# Tuning a nanobody against a phage tail assembly chaperone

The target is a phage tail assembly chaperone from the Pseudomonas syringae group.

Target sequence: MKTQKGHWYAHIQTARVVWIFTQADLPEFNENDIEVIDVTSLAPRPQVGWVVIDGVLEPPPDQSVVELAAVERVWRDGQLTATQWLTGRHRDEIDLGDVLTLTADQYVELLTFRKALRDWPQGAQFPYATHRPSPPDWMAAQAL

Starting nanobody, numbered sequentially: EVQLVESGGGLVQAGGSLRLSCVASGITIGNNSMAWYRQPPGNERDWVATISRDLLYYADSVKGRFTVSRDNAKNTLYLQMNSLEPEDTATYYCWDKEYDIWGQGTLVTVSS

Modelled complex:
Amino acid sequence: MKTQKGHWYAHIQTARVVWIFTQADLPEFNENDIEVIDVTSLAPRPQVGWVVIDGVLEPPPDQSVVELAAVERVWRDGQLTATQWLTGRHRDEIDLGDVLTLTADQYVELLTFRKALRDWPQGAQFPYATHRPSPPDWMAAQAL
Amino acid sequence: EVQLVESGGGLVQAGGSLRLSCVASGITIGNNSMAWYRQPPGNERDWVATISRDLLYYADSVKGRFTVSRDNAKNTLYLQMNSLEPEDTATYYCWDKEYDIWGQGTLVTVSS
């Protein structure tokens, strides 16, 4: 069977999704060798680890990935809150014409880190904590 | 410099075996989706096999005869070809889907 452009497929082993793929990943497959489900129209899109229950793809029965995602969102929000004062001080210093506490390079690094925090839930490695965005090295020295 | 370099091709009699290697440099192949393709003389490039993480997929024409594998310590993709047939004569190419790069190919000739 040939895969189609613009379609998404799930390879099923032992009633579990083991791979989500497109035509670029696999141009053809034999239906006698592997079980494949076209998941193009499904919302939300199934992920590796989802299970087939009564012919329907569902998230895995244990909710551990969902729980990890909730923990990671709380952590990310905490980091944004904890670093907000640094952006506020920098803006205040500019507006007042004061000597800037952060260098231009440090301020760009701060904004880059905060952007990575906002983007964390969309990342391919989310929600695994070992892949969290890392703060700039200088940020520890800025603790009050 | 980023490249894939295939080797291990050559002339072999029908029923014989060869192992092709695809050495990556400038990238780490890791768990990437990678594939072997082949181009028979005068024909278009055909899909042979794909590996993604530990999942393996083969074209019907090579199932049971060819095995794809990789060694991440050597940053190398392999294709073990057994029970070779004259129809397996082609230039074999390695492809890394994640970087969208191709090797230059290695020629395999299977004589009867």

All structures and outcomes here are computed predictions about the interface, not measurements.

## Tyr57 and its neighbors

Problem: What does threonine in place of Tyr57, in the nanobody's CDR2, do?

Solution: Computed binding goes down sharply. Tyr57 hydrogen-bonds to the target's His11 and rests against His11, Trp19, Leu26 and Ile34. The mutant has no reliable docked structure, and threonine is probably too short to span that largely nonpolar patch.

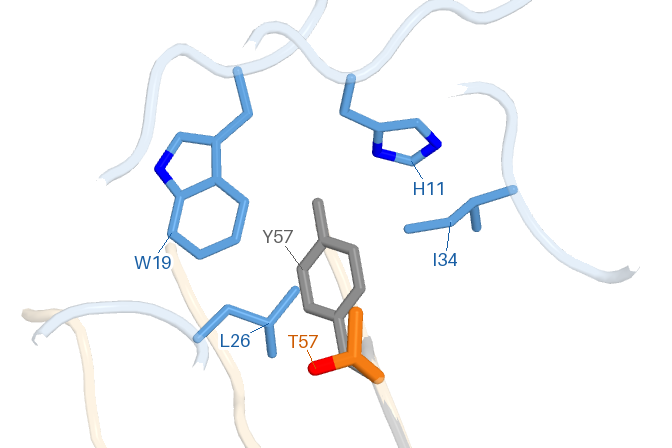
Threonine in place of Tyr57, overlaid on the earlier pose near target His11, Trp19, Leu26 and Ile34, with the old side chain gray, the new orange and the target blue. In every panel, a dashed line is a polar contact in that particular model; the text counts only contacts that most of the models share.

Problem: How about phenylalanine in place of Tyr57, with glycine in place of Ser33 in CDR1?

Solution: The pair is predicted to be very harmful. Ser33 only grazes the target's Trp19 and Asp25, while phenylalanine keeps the ring at 57 but lacks its hydroxyl. Losing the His11 bond could explain the uncertain docking, though glycine may also loosen CDR1.

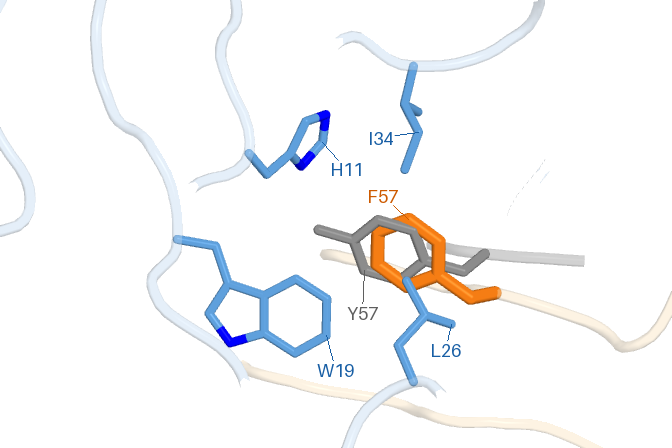
Phenylalanine in place of Tyr57, near target His11, Trp19, Leu26 and Ile34.

Problem: What about asparagine in place of Leu55 in CDR2, and phenylalanine in place of Trp95 in CDR3?

Solution: This mutant ranks lower, and its placement is uncertain. Leu55 covers the target's Val18 and Trp19, a greasy strand surface that polar asparagine probably suits less well. Trp95 just brushes target Ala24, but its replacement may contribute too.

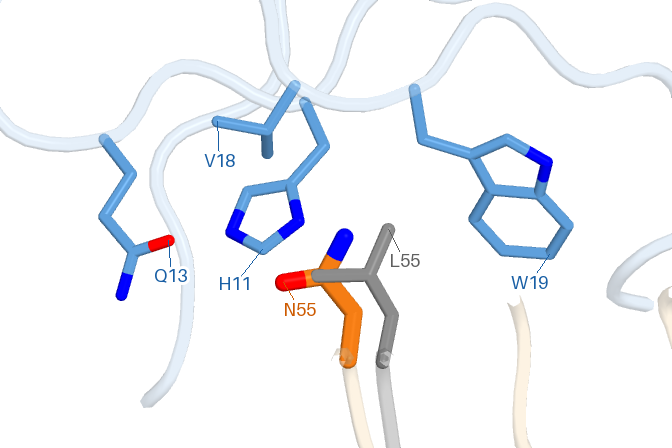
Asparagine in place of Leu55, near target Val18 and Trp19.

Problem: What happens with valine in place of Ser33 and arginine in place of Tyr57?

Solution: Together they are expected to hurt badly, and no convincing complex emerges. Arginine puts a flexible, charged chain where a ring lay against the target's Trp19, Leu26 and Ile34, a likely mismatch.

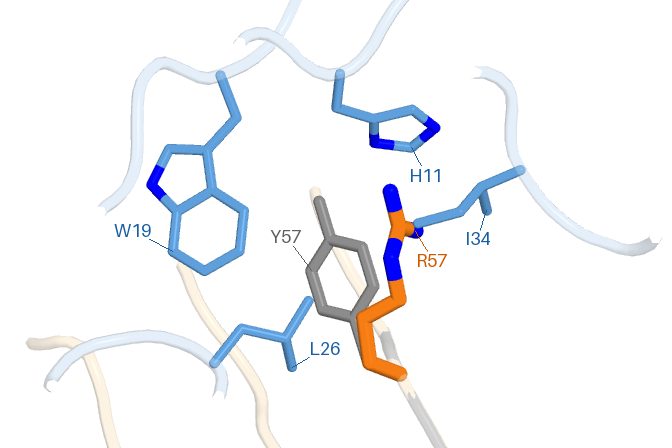
Arginine in place of Tyr57, overlaid on the earlier pose near target His11, Trp19, Leu26 and Ile34.

## The CDR1 and CDR2 loops

Problem: What does valine in place of Ser33 do alone?

Solution: It is predicted to improve binding, and this mutant becomes the current lead. Where serine scarcely reached the target's Trp19, valine sits against it, plausibly adding hydrophobic contact. This also points to Arg57 as the trouble in the previous mutant.

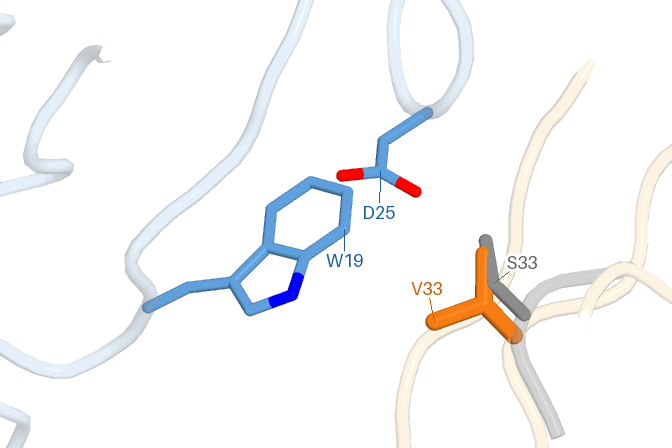
Valine in place of Ser33, near target Trp19 and Asp25.

Problem: With Val33 carried forward, what about proline in place of Ser52 and phenylalanine in place of Tyr57?

Solution: The mutant ranks far lower and cannot be docked with confidence. Ser52 touches and hydrogen-bonds to the target's Trp19, so hydroxyls facing both Trp19 and His11 disappear. Proline may also distort CDR2.

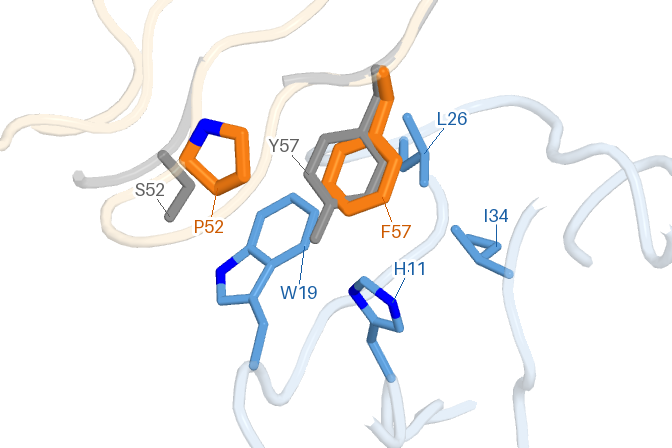
Proline in place of Ser52 and phenylalanine in place of Tyr57, overlaid on the earlier pose near target His11 and Trp19.

Problem: How do glutamate in place of Val33 and methionine in place of Arg53 fare?

Solution: They are predicted to impair binding. Glutamate still touches the target's Trp19 but brings negative charge near its Asp25, suggesting repulsion. Arg53, hydrogen-bonded to the backbone of target Val18 at the start, only skims that residue in the current lead, and methionine makes no lasting contact. The nanobody also shifts position.

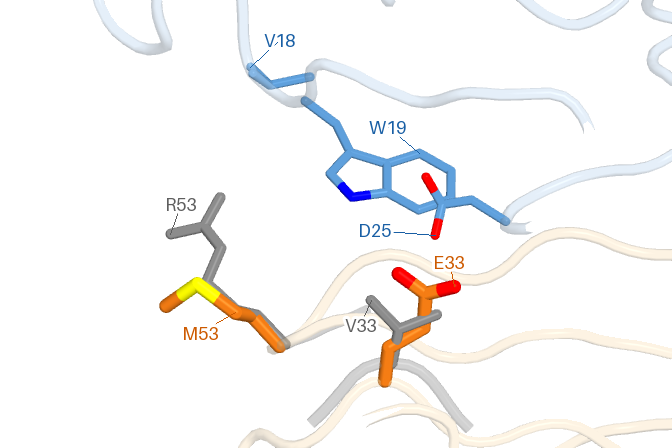
Glutamate in place of Val33 and methionine in place of Arg53, near target Val18, Trp19 and Asp25.

## CDR2 and CDR3

Problem: What follows from phenylalanine in place of Tyr57, plus arginine in place of Lys97 in CDR3?

Solution: Computed binding drops steeply, with no dependable pose. Lys97 forms a salt bridge with the target's Asp25, which arginine could in principle keep. Suspicion falls on the missing tyrosine hydroxyl, although phenylalanine is never tested alone.

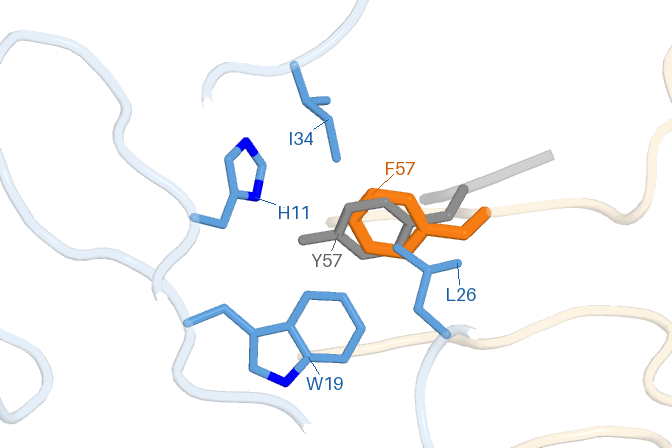
Phenylalanine in place of Tyr57, near target His11, Trp19, Leu26 and Ile34.

Problem: What is the effect of lysine in place of Arg53?

Solution: It is predicted to be very harmful, leaving the docking unresolved. The charge is unchanged and Arg53 hardly meets the target's Val18, so the contacts do not explain this.

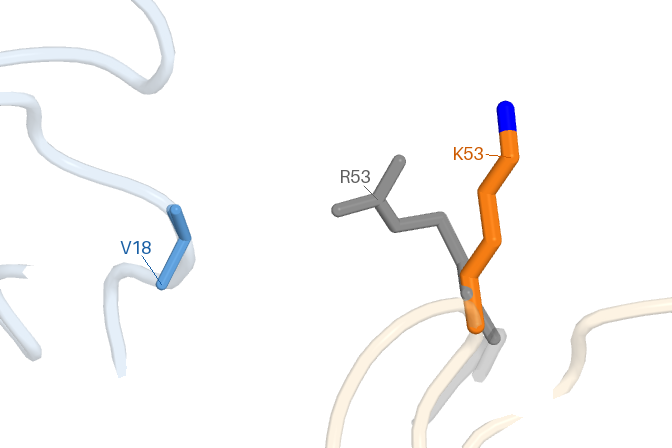
Lysine in place of Arg53, overlaid on the earlier pose near target Val18.

Problem: And lysine in place of Arg53 together with glycine in place of Lys97?

Solution: This mutant also ranks far below the current lead and lacks a credible pose. Glycine cannot form the salt bridge to target Asp25, but Lys53 alone already gives a large drop, so the bridge's value remains unclear.

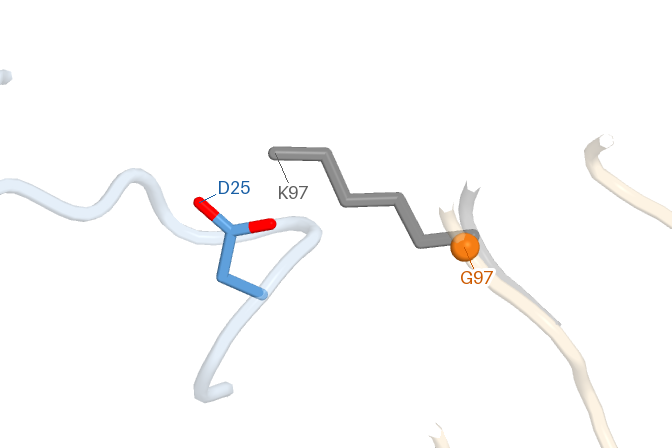
Glycine in place of Lys97, overlaid on the earlier pose near target Asp25.

Problem: What about lysine in place of Leu56 in CDR2, with arginine in place of Lys97?

Solution: The pair is expected to help, and both mutations join the current lead. Arg97 keeps the salt bridge to target Asp25 and now leans on Ala24 in the same helix, perhaps thanks to its broader tip. Position 56 has no stable target contact before or after, but neither mutation can take sole credit.

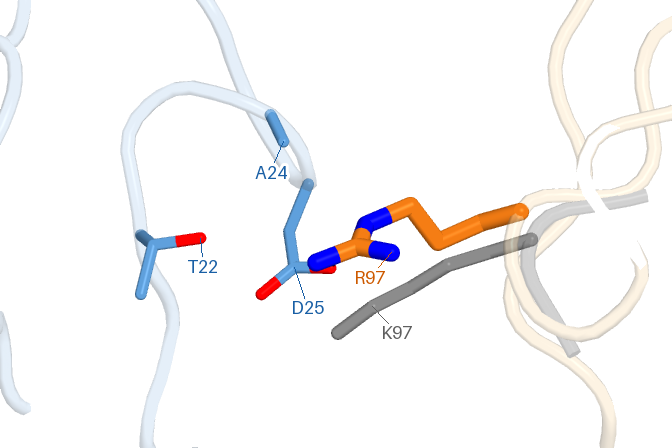
Arginine in place of Lys97, near target Thr22, Ala24 and Asp25.

## Across the binding loops

Problem: What does arginine in place of Asn32, in CDR1, do?

Solution: Computed binding goes down. Neither side chain engages the target steadily. Elsewhere, the nanobody's Asp60 ends up near the target's Glu28, so an indirect repulsion may be involved.

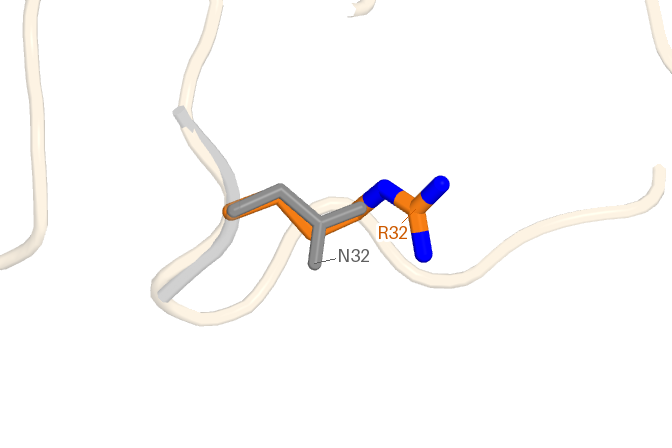
Arginine in place of Asn32, with no target residue close enough to draw.

Problem: How do arginine in place of Thr50 and lysine in place of Tyr57, both in CDR2, fare?

Solution: They are predicted to impair binding severely, and no trustworthy pose remains. Thr50 lies at the edge of the target's Trp19, Asp25 and Leu26. Two long, charged chains probably fit this mostly hydrophobic area poorly, and the tyrosine ring is gone.

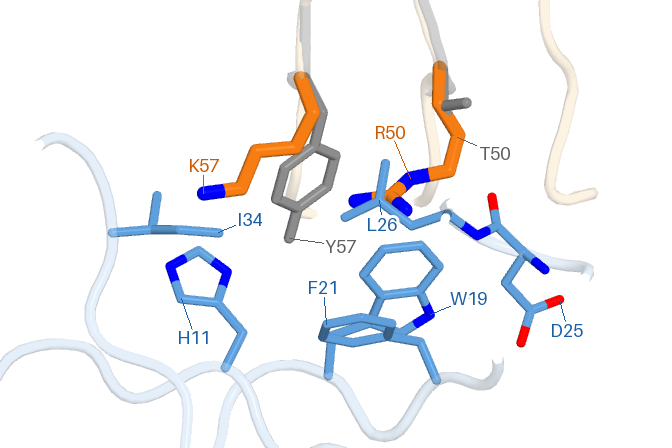
Arginine in place of Thr50 and lysine in place of Tyr57, overlaid on the earlier pose near target His11, Trp19, Asp25 and Leu26.

Problem: What happens with aspartate in place of Asn31 in CDR1 and glycine in place of Arg53?

Solution: The mutant ranks higher and becomes the current lead. Arg53 has no steady target contact by now, and neither do Asn31 or the two replacements. The contacts leave this gain unexplained.

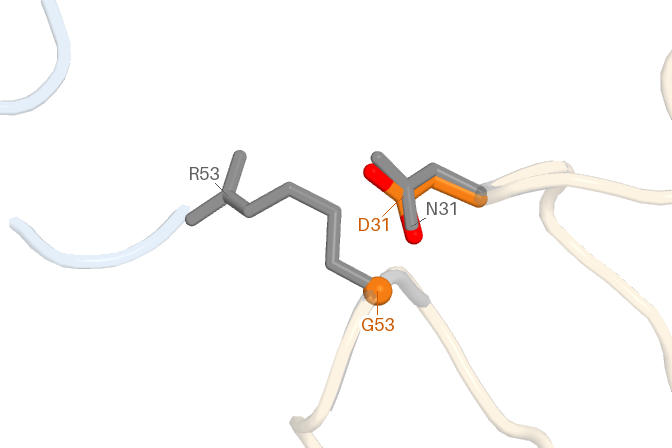
Aspartate in place of Asn31 and glycine in place of Arg53, with the old binder overlaid on the new pose and no target residue close enough to draw.

Problem: What about phenylalanine in place of Leu55 and isoleucine in place of Arg97?

Solution: The combination is expected to hurt greatly, and the docking becomes unreliable. Isoleucine cannot pair with the charge of target Asp25, while a rigid ring may fit target Val18 and Trp19 less well than leucine. Either could be responsible.

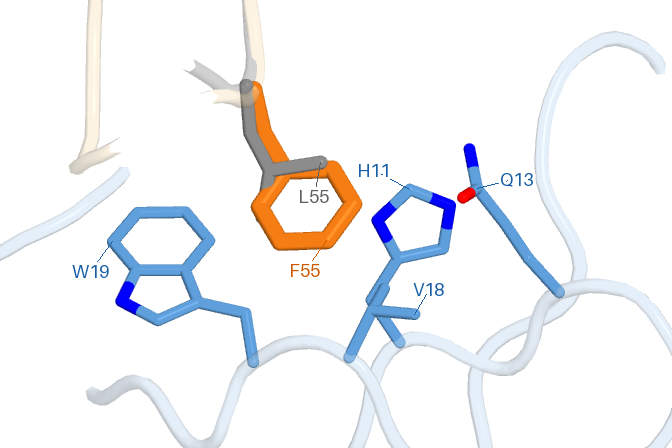
Phenylalanine in place of Leu55, overlaid on the earlier pose near target Val18 and Trp19.

Problem: What do asparagine in place of Thr28 in CDR1 and alanine in place of Ser52 do?

Solution: They are predicted to be harmless but no real gain, so the current lead stays. Position 28 makes no lasting target contact either way. Alanine loses the hydrogen bond to target Trp19 yet still nestles against it, suggesting that the bond is dispensable.

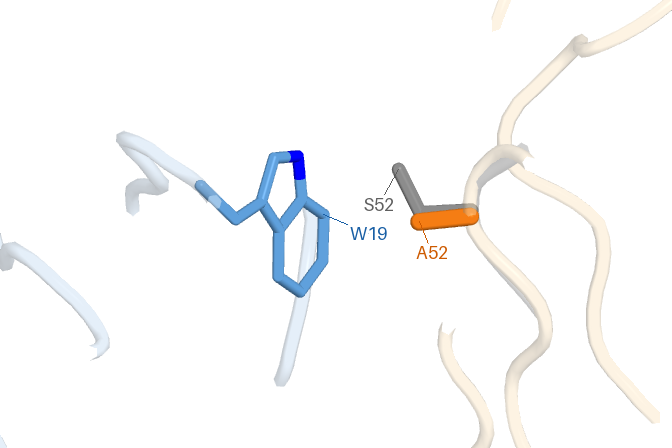
Alanine in place of Ser52, near target Trp19.

## What this target wants

The best design carries Asp31, Val33, Gly53, Lys56 and Arg97. It ranks far above the start, with a confidently predicted interface.

Final nanobody: EVQLVESGGGLVQAGGSLRLSCVASGITIGDNVMAWYRQPPGNERDWVATISGDLKYYADSVKGRFTVSRDNAKNTLYLQMNSLEPEDTATYYCWDREYDIWGQGTLVTVSS

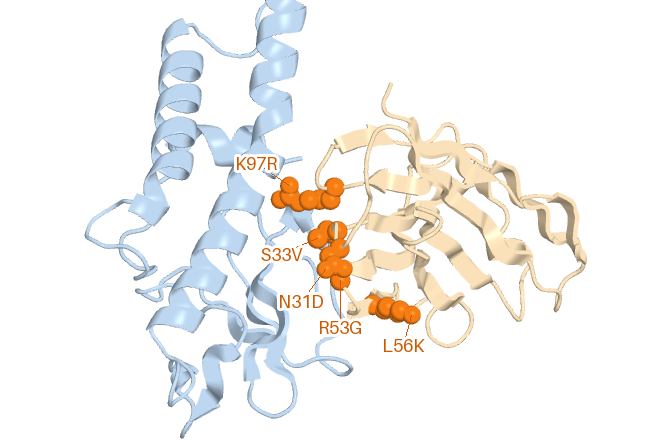
The final complex, with the target pale blue, the nanobody pale orange and side chains that differ from the start as orange spheres.

The predictions favor a snug, mostly nonpolar cover for the target's Trp19: valine at nanobody position 33, serine or alanine at 52, leucine at 55 and tyrosine at 57. Tyr57 also bonds to target His11, and every mutant lacking it ranks far lower. A positive side chain at 97, arginine in the best design, pairs with target Asp25.

Thr50 rests on target Leu26. The untested framework adds Trp47 against target Leu26, Pro27 and Glu28, Asp60 hydrogen-bonded to target Asn30, and Lys63 salt-bridged to target Asp33.

The predictions argue against replacing Tyr57, and against arginine at 32 or lysine at 53. Less certainly, since these mutations come in pairs, they disfavor negative charge at 33, arginine at 50, proline at 52, changing Leu55 and removing the charge at 97.